Target: the nucleotidyltransferase domain-containing protein from Chloroflexota, MPRRRRRHYQRSQHVFASRAAITRFCHRWGITRLQMFGSALRDDFRPDSDIDMVATFEPDTQHTLLDLVRMERELGSLYGGRTIDLGEYDAVQNDHNDLRRESILNTLETIYEERRGESD

Starting template: an antibody Fv, heavy chain (HC) then light chain (LC), each numbered straight along its sequence, VH: EVQLVESGPALVKPTQTLTLTCSFSGFSLSTSMRYVSWIRQPPGKALEWLALIENINGQAYITYSSSLKTRLTISKDTSKSQVVLTMTNMDPVDTATYYCARTELLFFGRRIANFLWGRGTLVTVSS VL: QPVLTQPPSASGTPGQRVTISCSGSSSNIGSNRVSWYQQVPGTAPKLLIYGSSNRFSGVPDRFSGSKSATSASLAISGLQSEDEADYYCAAADVSSDVLQVFGGGTKLTVL

This is the structural model for those sequences.
Amino acid sequence: MPRRRRRHYQRSQHVFASRAAITRFCHRWGITRLQMFGSALRDDFRPDSDIDMVATFEPDTQHTLLDLVRMERELGSLYGGRTIDLGEYDAVQNDHNDLRRESILNTLETIYEERRGESD
Amino acid sequence: EVQLVESGPALVKPTQTLTLTCSFSGFSLSTSMRYVSWIRQPPGKALEWLALIENINGQAYITYSSSLKTRLTISKDTSKSQVVLTMTNMDPVDTATYYCARTELLFFGRRIANFLWGRGTLVTVSS
Amino acid sequence: QPVLTQPPSASGTPGQRVTISCSGSSSNIGSNRVSWYQQVPGTAPKLLIYGSSNRFSGVPDRFSGSKSATSASLAISGLQSEDEADYYCAAADVSSDVLQVFGGGTKLTVL
Repeated sequence: MPRRRRRHYQRSQHVFASRAAITRFCHRWGITRLQMFGSALRDDFRPDSDIDMVATFEPDTQHTLLDLVRMERELGSLYGGRTIDLGEYDAVQNDHNDLRRESILNTLETIYEERRGESD
Repeated sequence: EVQLVESGPALVKPTQTLTLTCSFSGFSLSTSMRYVSWIRQPPGKALEWLALIENINGQAYITYSSSLKTRLTISKDTSKSQVVLTMTNMDPVDTATYYCARTELLFFGRRIANFLWGRGTLVTVSS
Repeated sequence: QPVLTQPPSASGTPGQRVTISCSGSSSNIGSNRVSWYQQVPGTAPKLLIYGSSNRFSGVPDRFSGSKSATSASLAISGLQSEDEADYYCAAADVSSDVLQVFGGGTKLTVL
């Protein structure tokens, strides 16, 4: 068996959700891009690990604290009941902790992105 | 440092409306009032969350405990550094210490928590 | 409003390790992070743990939190007399739309 670096054709080898279900979720909550980072993309992922995600919302979309809790719950059900740690992309960009901000932004893998018309 | 102080009547009669004020003091008040919860504790009993008010882009958003939603109104006056809770149709079972708290939603690995509490004010509902 | 289940009391002697449990469901602890509060009688609660395992500023490192499945745990090592207090867990509950559901509380006695 060849010694493998991460396969370039897969975003995560550990967790999967229905593409159609993710699309419906993102449309319902006004998410234009949903991205994953953290241990779900690495070999140190455990059966009880959280899934780290970042959402980009439509402009002028506003969500309460309870809405964010609902989003994490719904995402968790799409990923087999796992706990989701969902952040907002704009909050990541404005994070005062430079090391955390750069670590997240440089490791994001897109699992959903809304596109208009034909591919660019 | 930022402090929160609850104020209002110590005694109300059944059916009356309770109005409580949470006053903020200290520097950096604008960020301290972004997420404010009201929580109560009947004597010798558990804490019960009542409501949250949050400010998002200049708009106030309010979440009430579903069991008390028809009796609660919460508002915020940033010019006075105050959050106000109103609870209608008071009953002896509403006797409790009422707290306001600064609630925080922190980035990744940190979640909703009440990191700064007022000292509380006891409200007794008795005929 | 739903309530998370905690033992009503716990006890230990100075220097011992005590664990306080908090049991919930998939709609609260199973899907959401847990916070823990300490309340010395006659005072307001104080935040100990947020995000299930992060200590709040100024909390001694002998306090620790963890979460597994639908349960959470607060552990206190090196128990001291000042740790005698009531302890509450909290989490959001999406099924009842309660942003913060609290546990019934655990009275910790140090003897």

All the structures and rankings below are computed, with each design judged at its modelled binding interface, and none of them has been measured.

Round 1: what happens when HC Y61→G in CDR-H2 and LC D97→Y in CDR-L3 are made together?

Prediction: the pair ranks lower, and the template stays. HC Y61 packs against target T64, while LC D97 touches L66 and forms a salt bridge with R70. The variant has no reliable modelled pose, so its new contacts can't be read. Glycine has no side chain to cover T64, which probably contributes, but the pair doesn't separate the two effects.

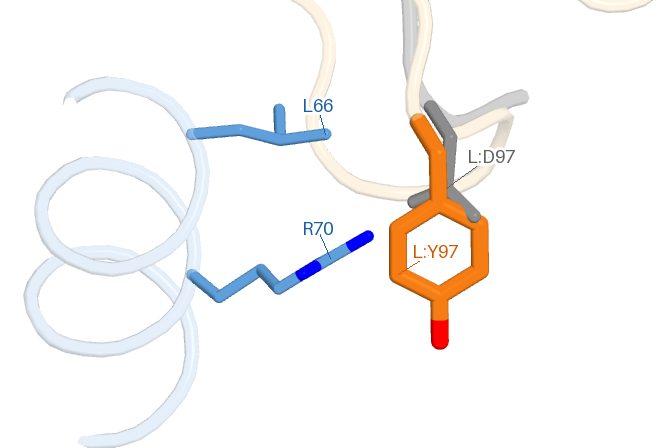
LC D97→Y beside target L66 and R70, with the old side chain gray, the new one orange and the target blue. Only one of the repeated predictions is pictured each time, with dashes for its possible hydrogen bonds; the text goes by what most predictions agree on, which may be fewer bonds.

Round 2: how does the template respond to LC S27→P and LC S31→R, both in CDR-L1?

Prediction: predicted binding is reduced, and the template is kept. LC S31 hydrogen-bonds to target R73, and LC S27 only grazes that residue. The modelled placement of the variant is too uncertain to show what replaces them. Arginine at 31 would bring a positive charge towards the positive R73, a likely handicap.

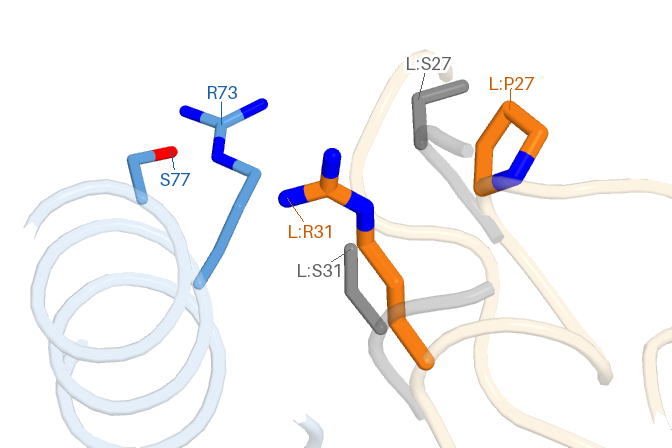
LC S31→R and LC S27→P near target R73 and S77.

Round 3: can the heavy chain take Y35→K (CDR-H1), E54→D and N57→R (CDR-H2), and G109→F (CDR-H3) at once?

Prediction: this set ranks lower, so nothing is carried forward. In the template, HC Y35 packs on target L65. HC E54 touches T64 and L65 and hydrogen-bonds to the L65 backbone. HC N57 and HC G109 make only marginal contact, with Q62 and D85. No trustworthy pose emerges for the variant. Lysine at 35 would set a charge against greasy L65, which may be part of the trouble.

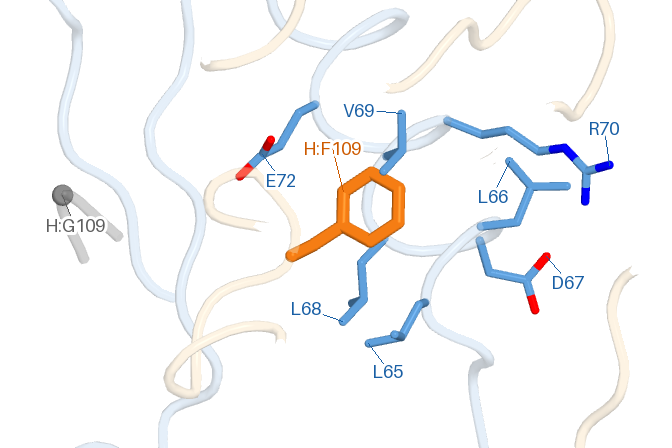
HC G109→F near target L65 to V69, R70 and E72.

Round 4: what do HC L52→F (CDR-H2) and HC F108→V (CDR-H3) do?

Prediction: predicted affinity is essentially unchanged, and the template stays. HC F52 still packs on target L65. The pose shifts, and residue 108 trades F37, V54, G87, V92 and I104 for L68, V69 and E72, keeping L86 and adding a backbone-to-backbone hydrogen bond there. HC L106 gains V92, D95 and R100, while the HC R111 salt bridge with D85 disappears. The new nonpolar contacts may offset the losses.

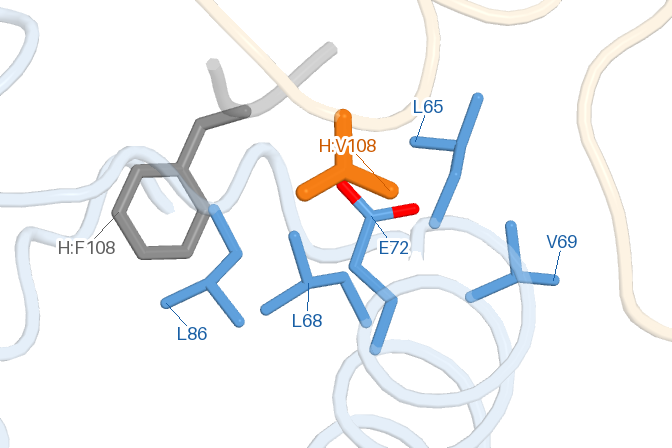
HC F108→V with target L65, L68, V69, E72 and L86.

Round 5: what follows from HC Y61→W (CDR-H2), HC F107→W (CDR-H3), LC R33→I (CDR-L1) and LC L99→G (CDR-L3)?

Prediction: the combination is strongly damaging, and the template stands. These residues normally cover target T64 (HC Y61), R100 and I104 (HC F107), and L65 and L66 (LC L99), while LC R33 forms salt bridges with D50 and D85. The variant's pose can't be modelled with confidence. Glycine at 99 leaves no side chain to cover the two leucines, a plausible share of the loss.

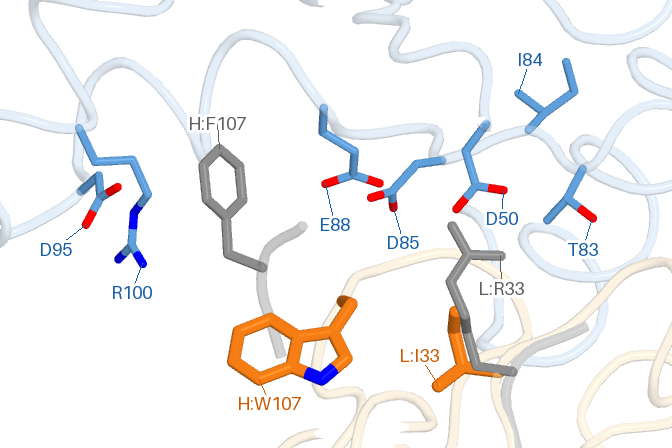
HC F107→W and LC R33→I near target D50, T83, I84, D85, E88, D95 and R100.

Round 6: how do HC L105→K, HC F107→G and HC R110→G, all in CDR-H3, fare alongside LC N32→Q in CDR-L1?

Prediction: predicted binding is greatly improved, and all four mutations join the template. HC K105 moves from target L65 to L68, HC G107 gives up R100 and I104, and the backbone of HC G110 gains a hydrogen bond to E72. LC Q32 now packs on V69, which LC N32 only brushed. LC R33 reaches T83, and LC K67, in the framework, hydrogen-bonds to it, though LC L99 loses L66. The added polar contacts may help, but no single mutation can be credited.

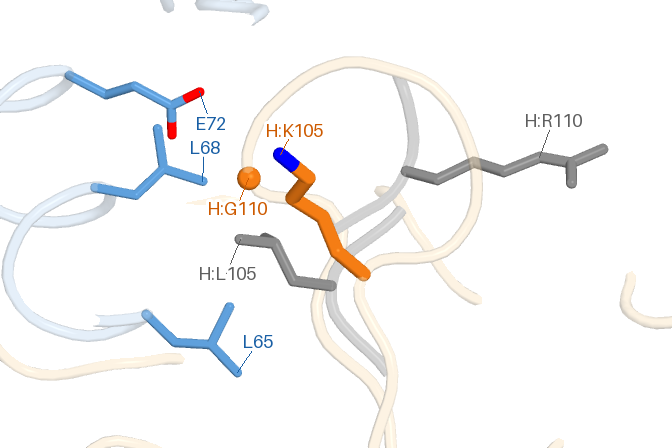
HC R110→G and HC L105→K with target L65, L68 and E72.

Round 7: what if the new template takes HC E54→M (CDR-H2), HC G109→K (CDR-H3), LC R33→Y (CDR-L1) and LC V94→Q (CDR-L3)?

Prediction: this group ranks far lower, and the template is unchanged. It alters the hydrogen bond from HC E54 to the target L65 backbone, the LC R33 salt bridges with D50 and D85, and the packing of LC V94 on V69 and R73. The variant's own contacts remain unresolved. Methionine and tyrosine carry no charge, so they probably replace E54 and R33 poorly.

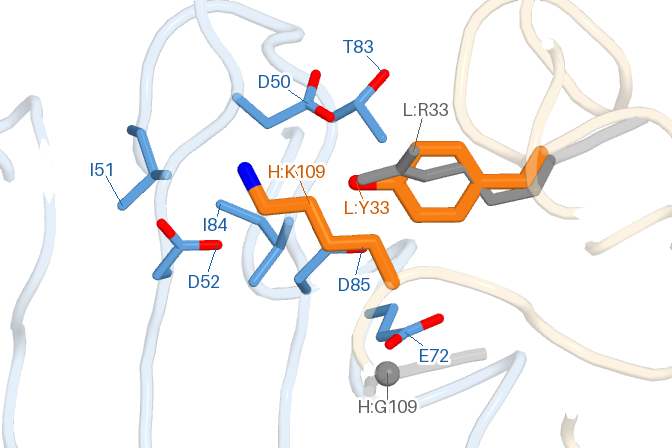
LC R33→Y and HC G109→K near target D50, I51, D52, E72, T83, I84 and D85.

Round 8: can HC E54→K in CDR-H2 work together with LC Q32→M in CDR-L1?

Prediction: the pair is disadvantageous, and the template stays. HC K54 drops target T64 and L65 for a hydrogen bond to the H63 backbone and a salt bridge with E88. LC M32 keeps V69 and adds R73. The pose shifts, costing HC Y61 its contact with T64, HC G110 its bond to E72 and LC D97 its contact with L66. Reversing the charge at 54 likely draws the loop towards E88.

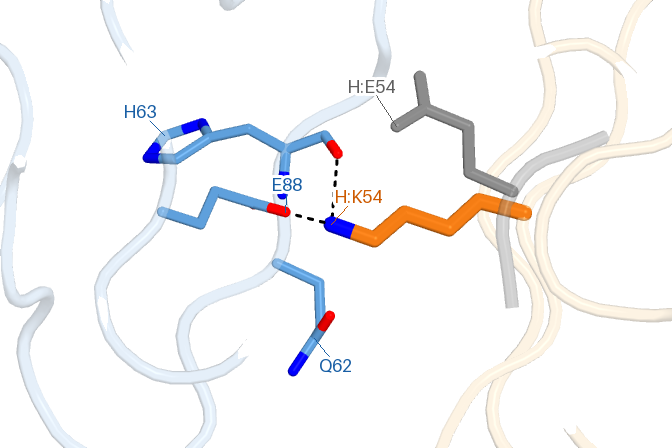
HC E54→K with target Q62, H63 and E88.

Round 9: what is the effect of HC Y61→F (CDR-H2), HC G110→F and HC I112→A (CDR-H3), and LC D97→T (CDR-L3)?

Prediction: predicted affinity falls, and none of the four is kept. HC F61 still covers target T64, and HC F110 spreads over L68, E72, L86, G87 and E88 but loses its backbone hydrogen bond to E72. HC A112 now only brushes L65, and LC T97 loses its salt bridge with R70. Alanine's small side chain probably covers L65 less well, though the mutations aren't tested apart.

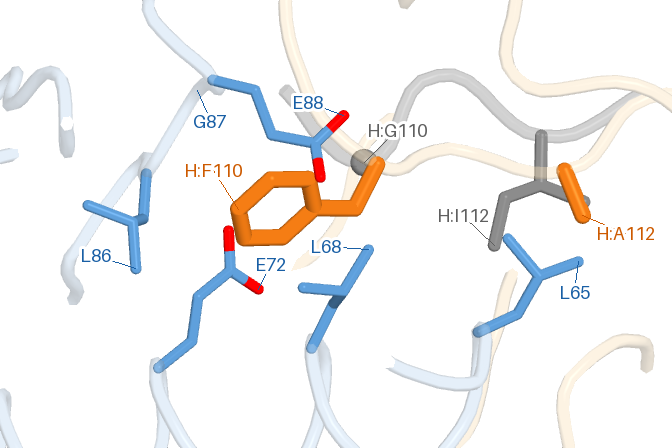
HC G110→F and HC I112→A with target L65, L68, E72, L86, G87 and E88.

Round 10: does CDR-H2 accept two tryptophans, HC L52→W and HC I56→W?

Prediction: the double mutation ranks far lower, so the template holds. HC W52 still packs on target L65. HC W56 has no lasting contact, where HC I56 had only grazed Q62 and H63, and LC L99 even gains L66. These contacts don't explain so large a drop; the bulk of two tryptophans is one possible cause.

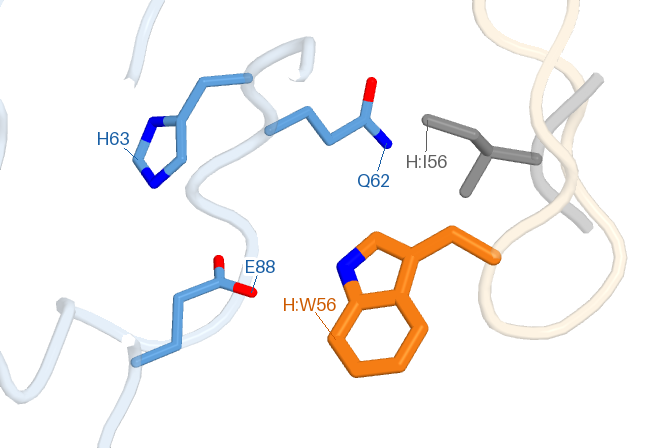
HC I56→W near target Q62, H63 and E88.

Round 11: what changes with HC Y35→W (CDR-H1), HC F108→W (CDR-H3), LC S26→N (CDR-L1) and LC A92→P (CDR-L3)?

Prediction: the set is tolerated, with a ranking about level, and the template stays as it was. HC W35 keeps target L65, and LC P92 keeps V69. HC W108 holds F37, D85, G87 and V92, and adds a hydrogen bond to the D85 backbone. LC N26, like the serine before it, just grazes R73. Swapping one aromatic for another probably preserves the packing at 35 and 108.

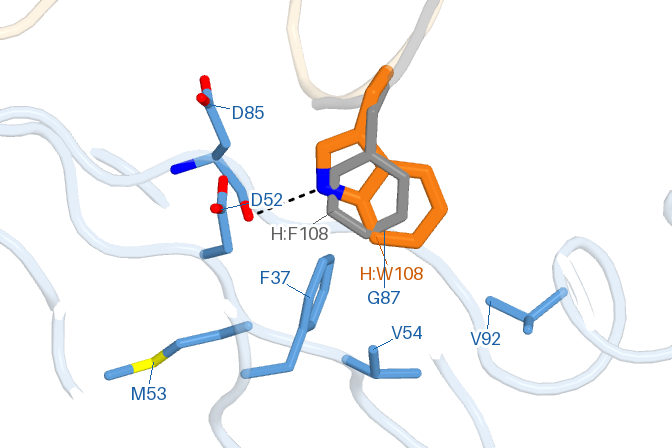
HC F108→W with target F37, D52, M53, V54, D85, G87 and V92.

Round 12: how does the template fare with HC E54→N (CDR-H2) and HC K105→Y (CDR-H3)?

Prediction: predicted binding is sharply reduced, and both mutations are dropped. HC N54 loses target T64 and L65 altogether, although HC Y105 covers both L65 and L68. HC Y61 also leaves T64, and HC I112 leaves L65. New contacts from HC M33 to D95 and HC F108 to R100 don't compensate. Asparagine is shorter and uncharged, so it likely can't stand in for glutamate.

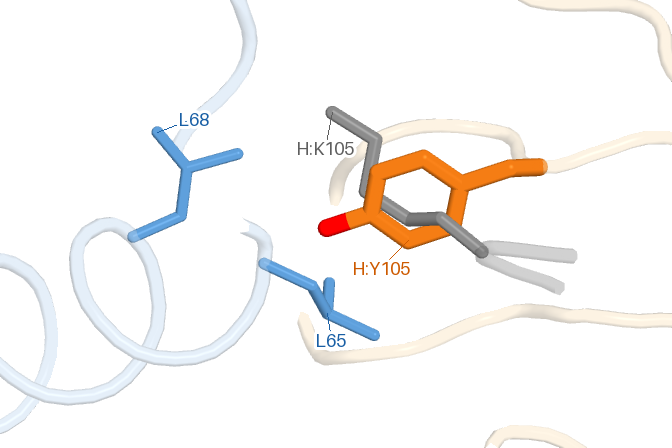
HC K105→Y with target L65 and L68.

Round 13: what if HC F108→T (CDR-H3) is paired with LC R33→H (CDR-L1)?

Prediction: predicted affinity is practically unchanged, and the template remains. HC T108 leaves its old pocket for target R100 and I104. LC H33 still packs on T83 and D85, but its salt bridges with D50 and D85 are gone. LC L99 gains L66. With so much lost, the contacts don't explain why the ranking holds.

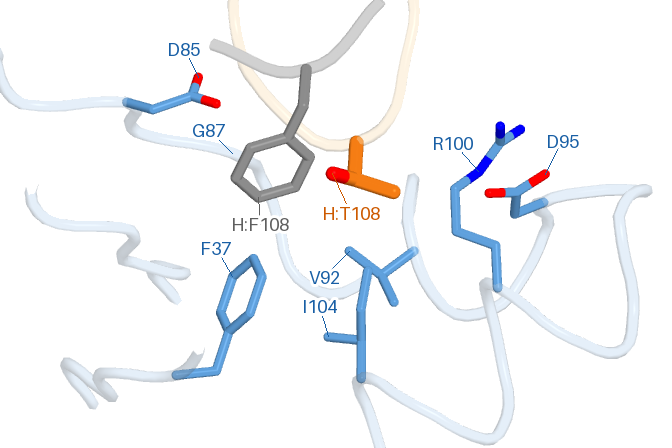
HC F108→T near target F37, D85, G87, V92, D95, R100 and I104.

Round 14: how do HC G109→E, HC I112→L and HC N114→F, all in CDR-H3, combine with LC Q32→R in CDR-L1?

Prediction: the group is severely damaging, and the template is retained. LC R32 gains a salt bridge with target E72 and a hydrogen bond to the V69 backbone, and HC L112 keeps L65. HC F114 touches nothing steadily, and HC G110 loses its bond to E72. Any side chain at 109 may crowd this close-fitting spot, though the group leaves that unproven.

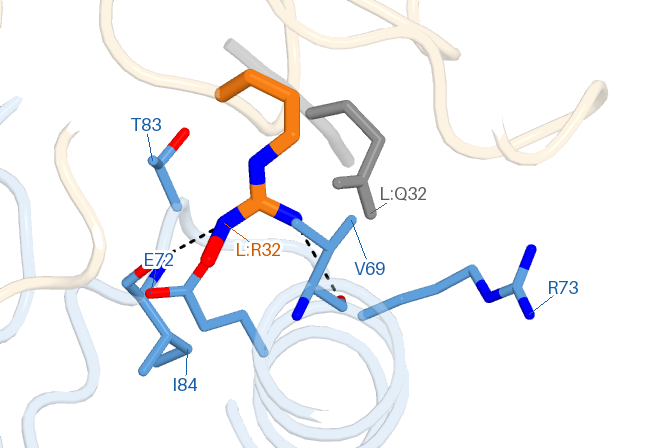
LC Q32→R with target V69, E72, R73, T83 and I84.

Round 15: what do HC T103→L in CDR-H3 and LC D97→H in CDR-L3 do together?

Prediction: the pair ranks higher, and both mutations enter the template. HC L103 lightly touches target L65, where HC T103 had no steady contact. LC H97 keeps L66 but gives up the salt bridge with R70. LC L99 gains L66 and V69, while HC L52 loses L65 and LC R33 loses T83. Extra nonpolar contact around the leucines may explain the gain, but the credit is shared.

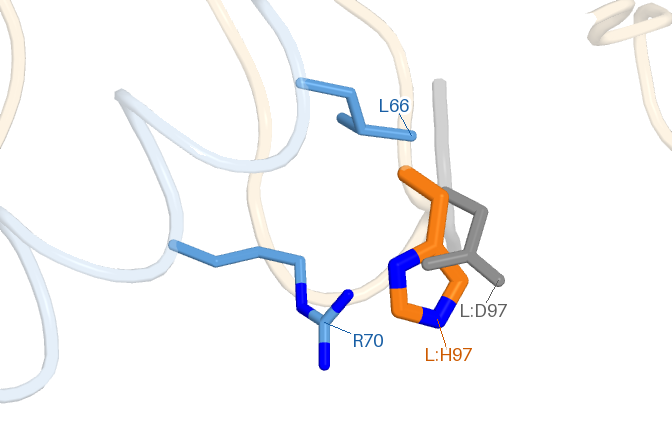
LC D97→H with target L66 and R70.

The best design overall is therefore the Round 15 template, which carries HC T103→L, L105→K, F107→G and R110→G with LC N32→Q and D97→H, and is predicted to rank far above the start: VH: EVQLVESGPALVKPTQTLTLTCSFSGFSLSTSMRYVSWIRQPPGKALEWLALIENINGQAYITYSSSLKTRLTISKDTSKSQVVLTMTNMDPVDTATYYCARLEKLGFGGRIANFLWGRGTLVTVSS VL: QPVLTQPPSASGTPGQRVTISCSGSSSNIGSQRVSWYQQVPGTAPKLLIYGSSNRFSGVPDRFSGSKSATSASLAISGLQSEDEADYYCAAADVSSHVLQVFGGGTKLTVL

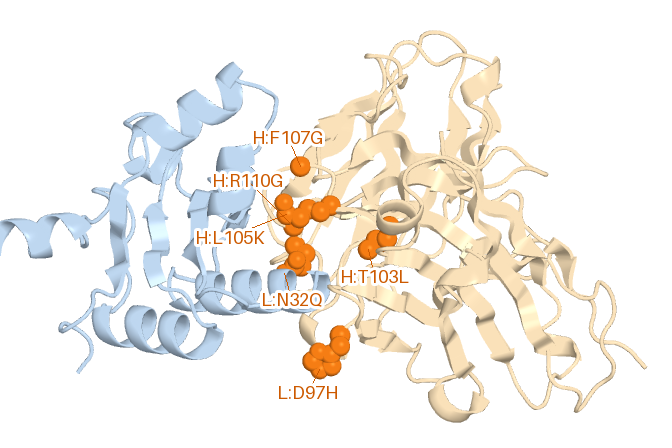
The whole final complex, target pale blue and binder pale orange, with the changed side chains as orange spheres.

What does this target want from a binder? The predictions favor nonpolar or aromatic cover over the L65, L66 and V69 patch, supplied by HC Y35, LC A92, LC V94 and LC L99. At HC 35 an aromatic looks suitable and lysine doubtful. HC E54 is the clearest position to keep: aspartate, methionine, lysine and asparagine all appear in lower-ranked sets, though never alone. HC Y61 is also best left as it is, and HC G109 best left as glycine.

Near D50 and D85, a positive LC R33 makes sense, yet histidine is tolerated in one pair, so its salt bridges may not be essential. Nor does LC 97 seem to need its negative charge, since histidine sits in the best design. LC Q32 suits V69 better than methionine or arginine appear to. HC 108 is forgiving, taking valine, tryptophan or threonine without a clear change. Avoid adding positive charge beside R73 or paired tryptophans in CDR-H2, and don't assume that more contacts mean a better ranking.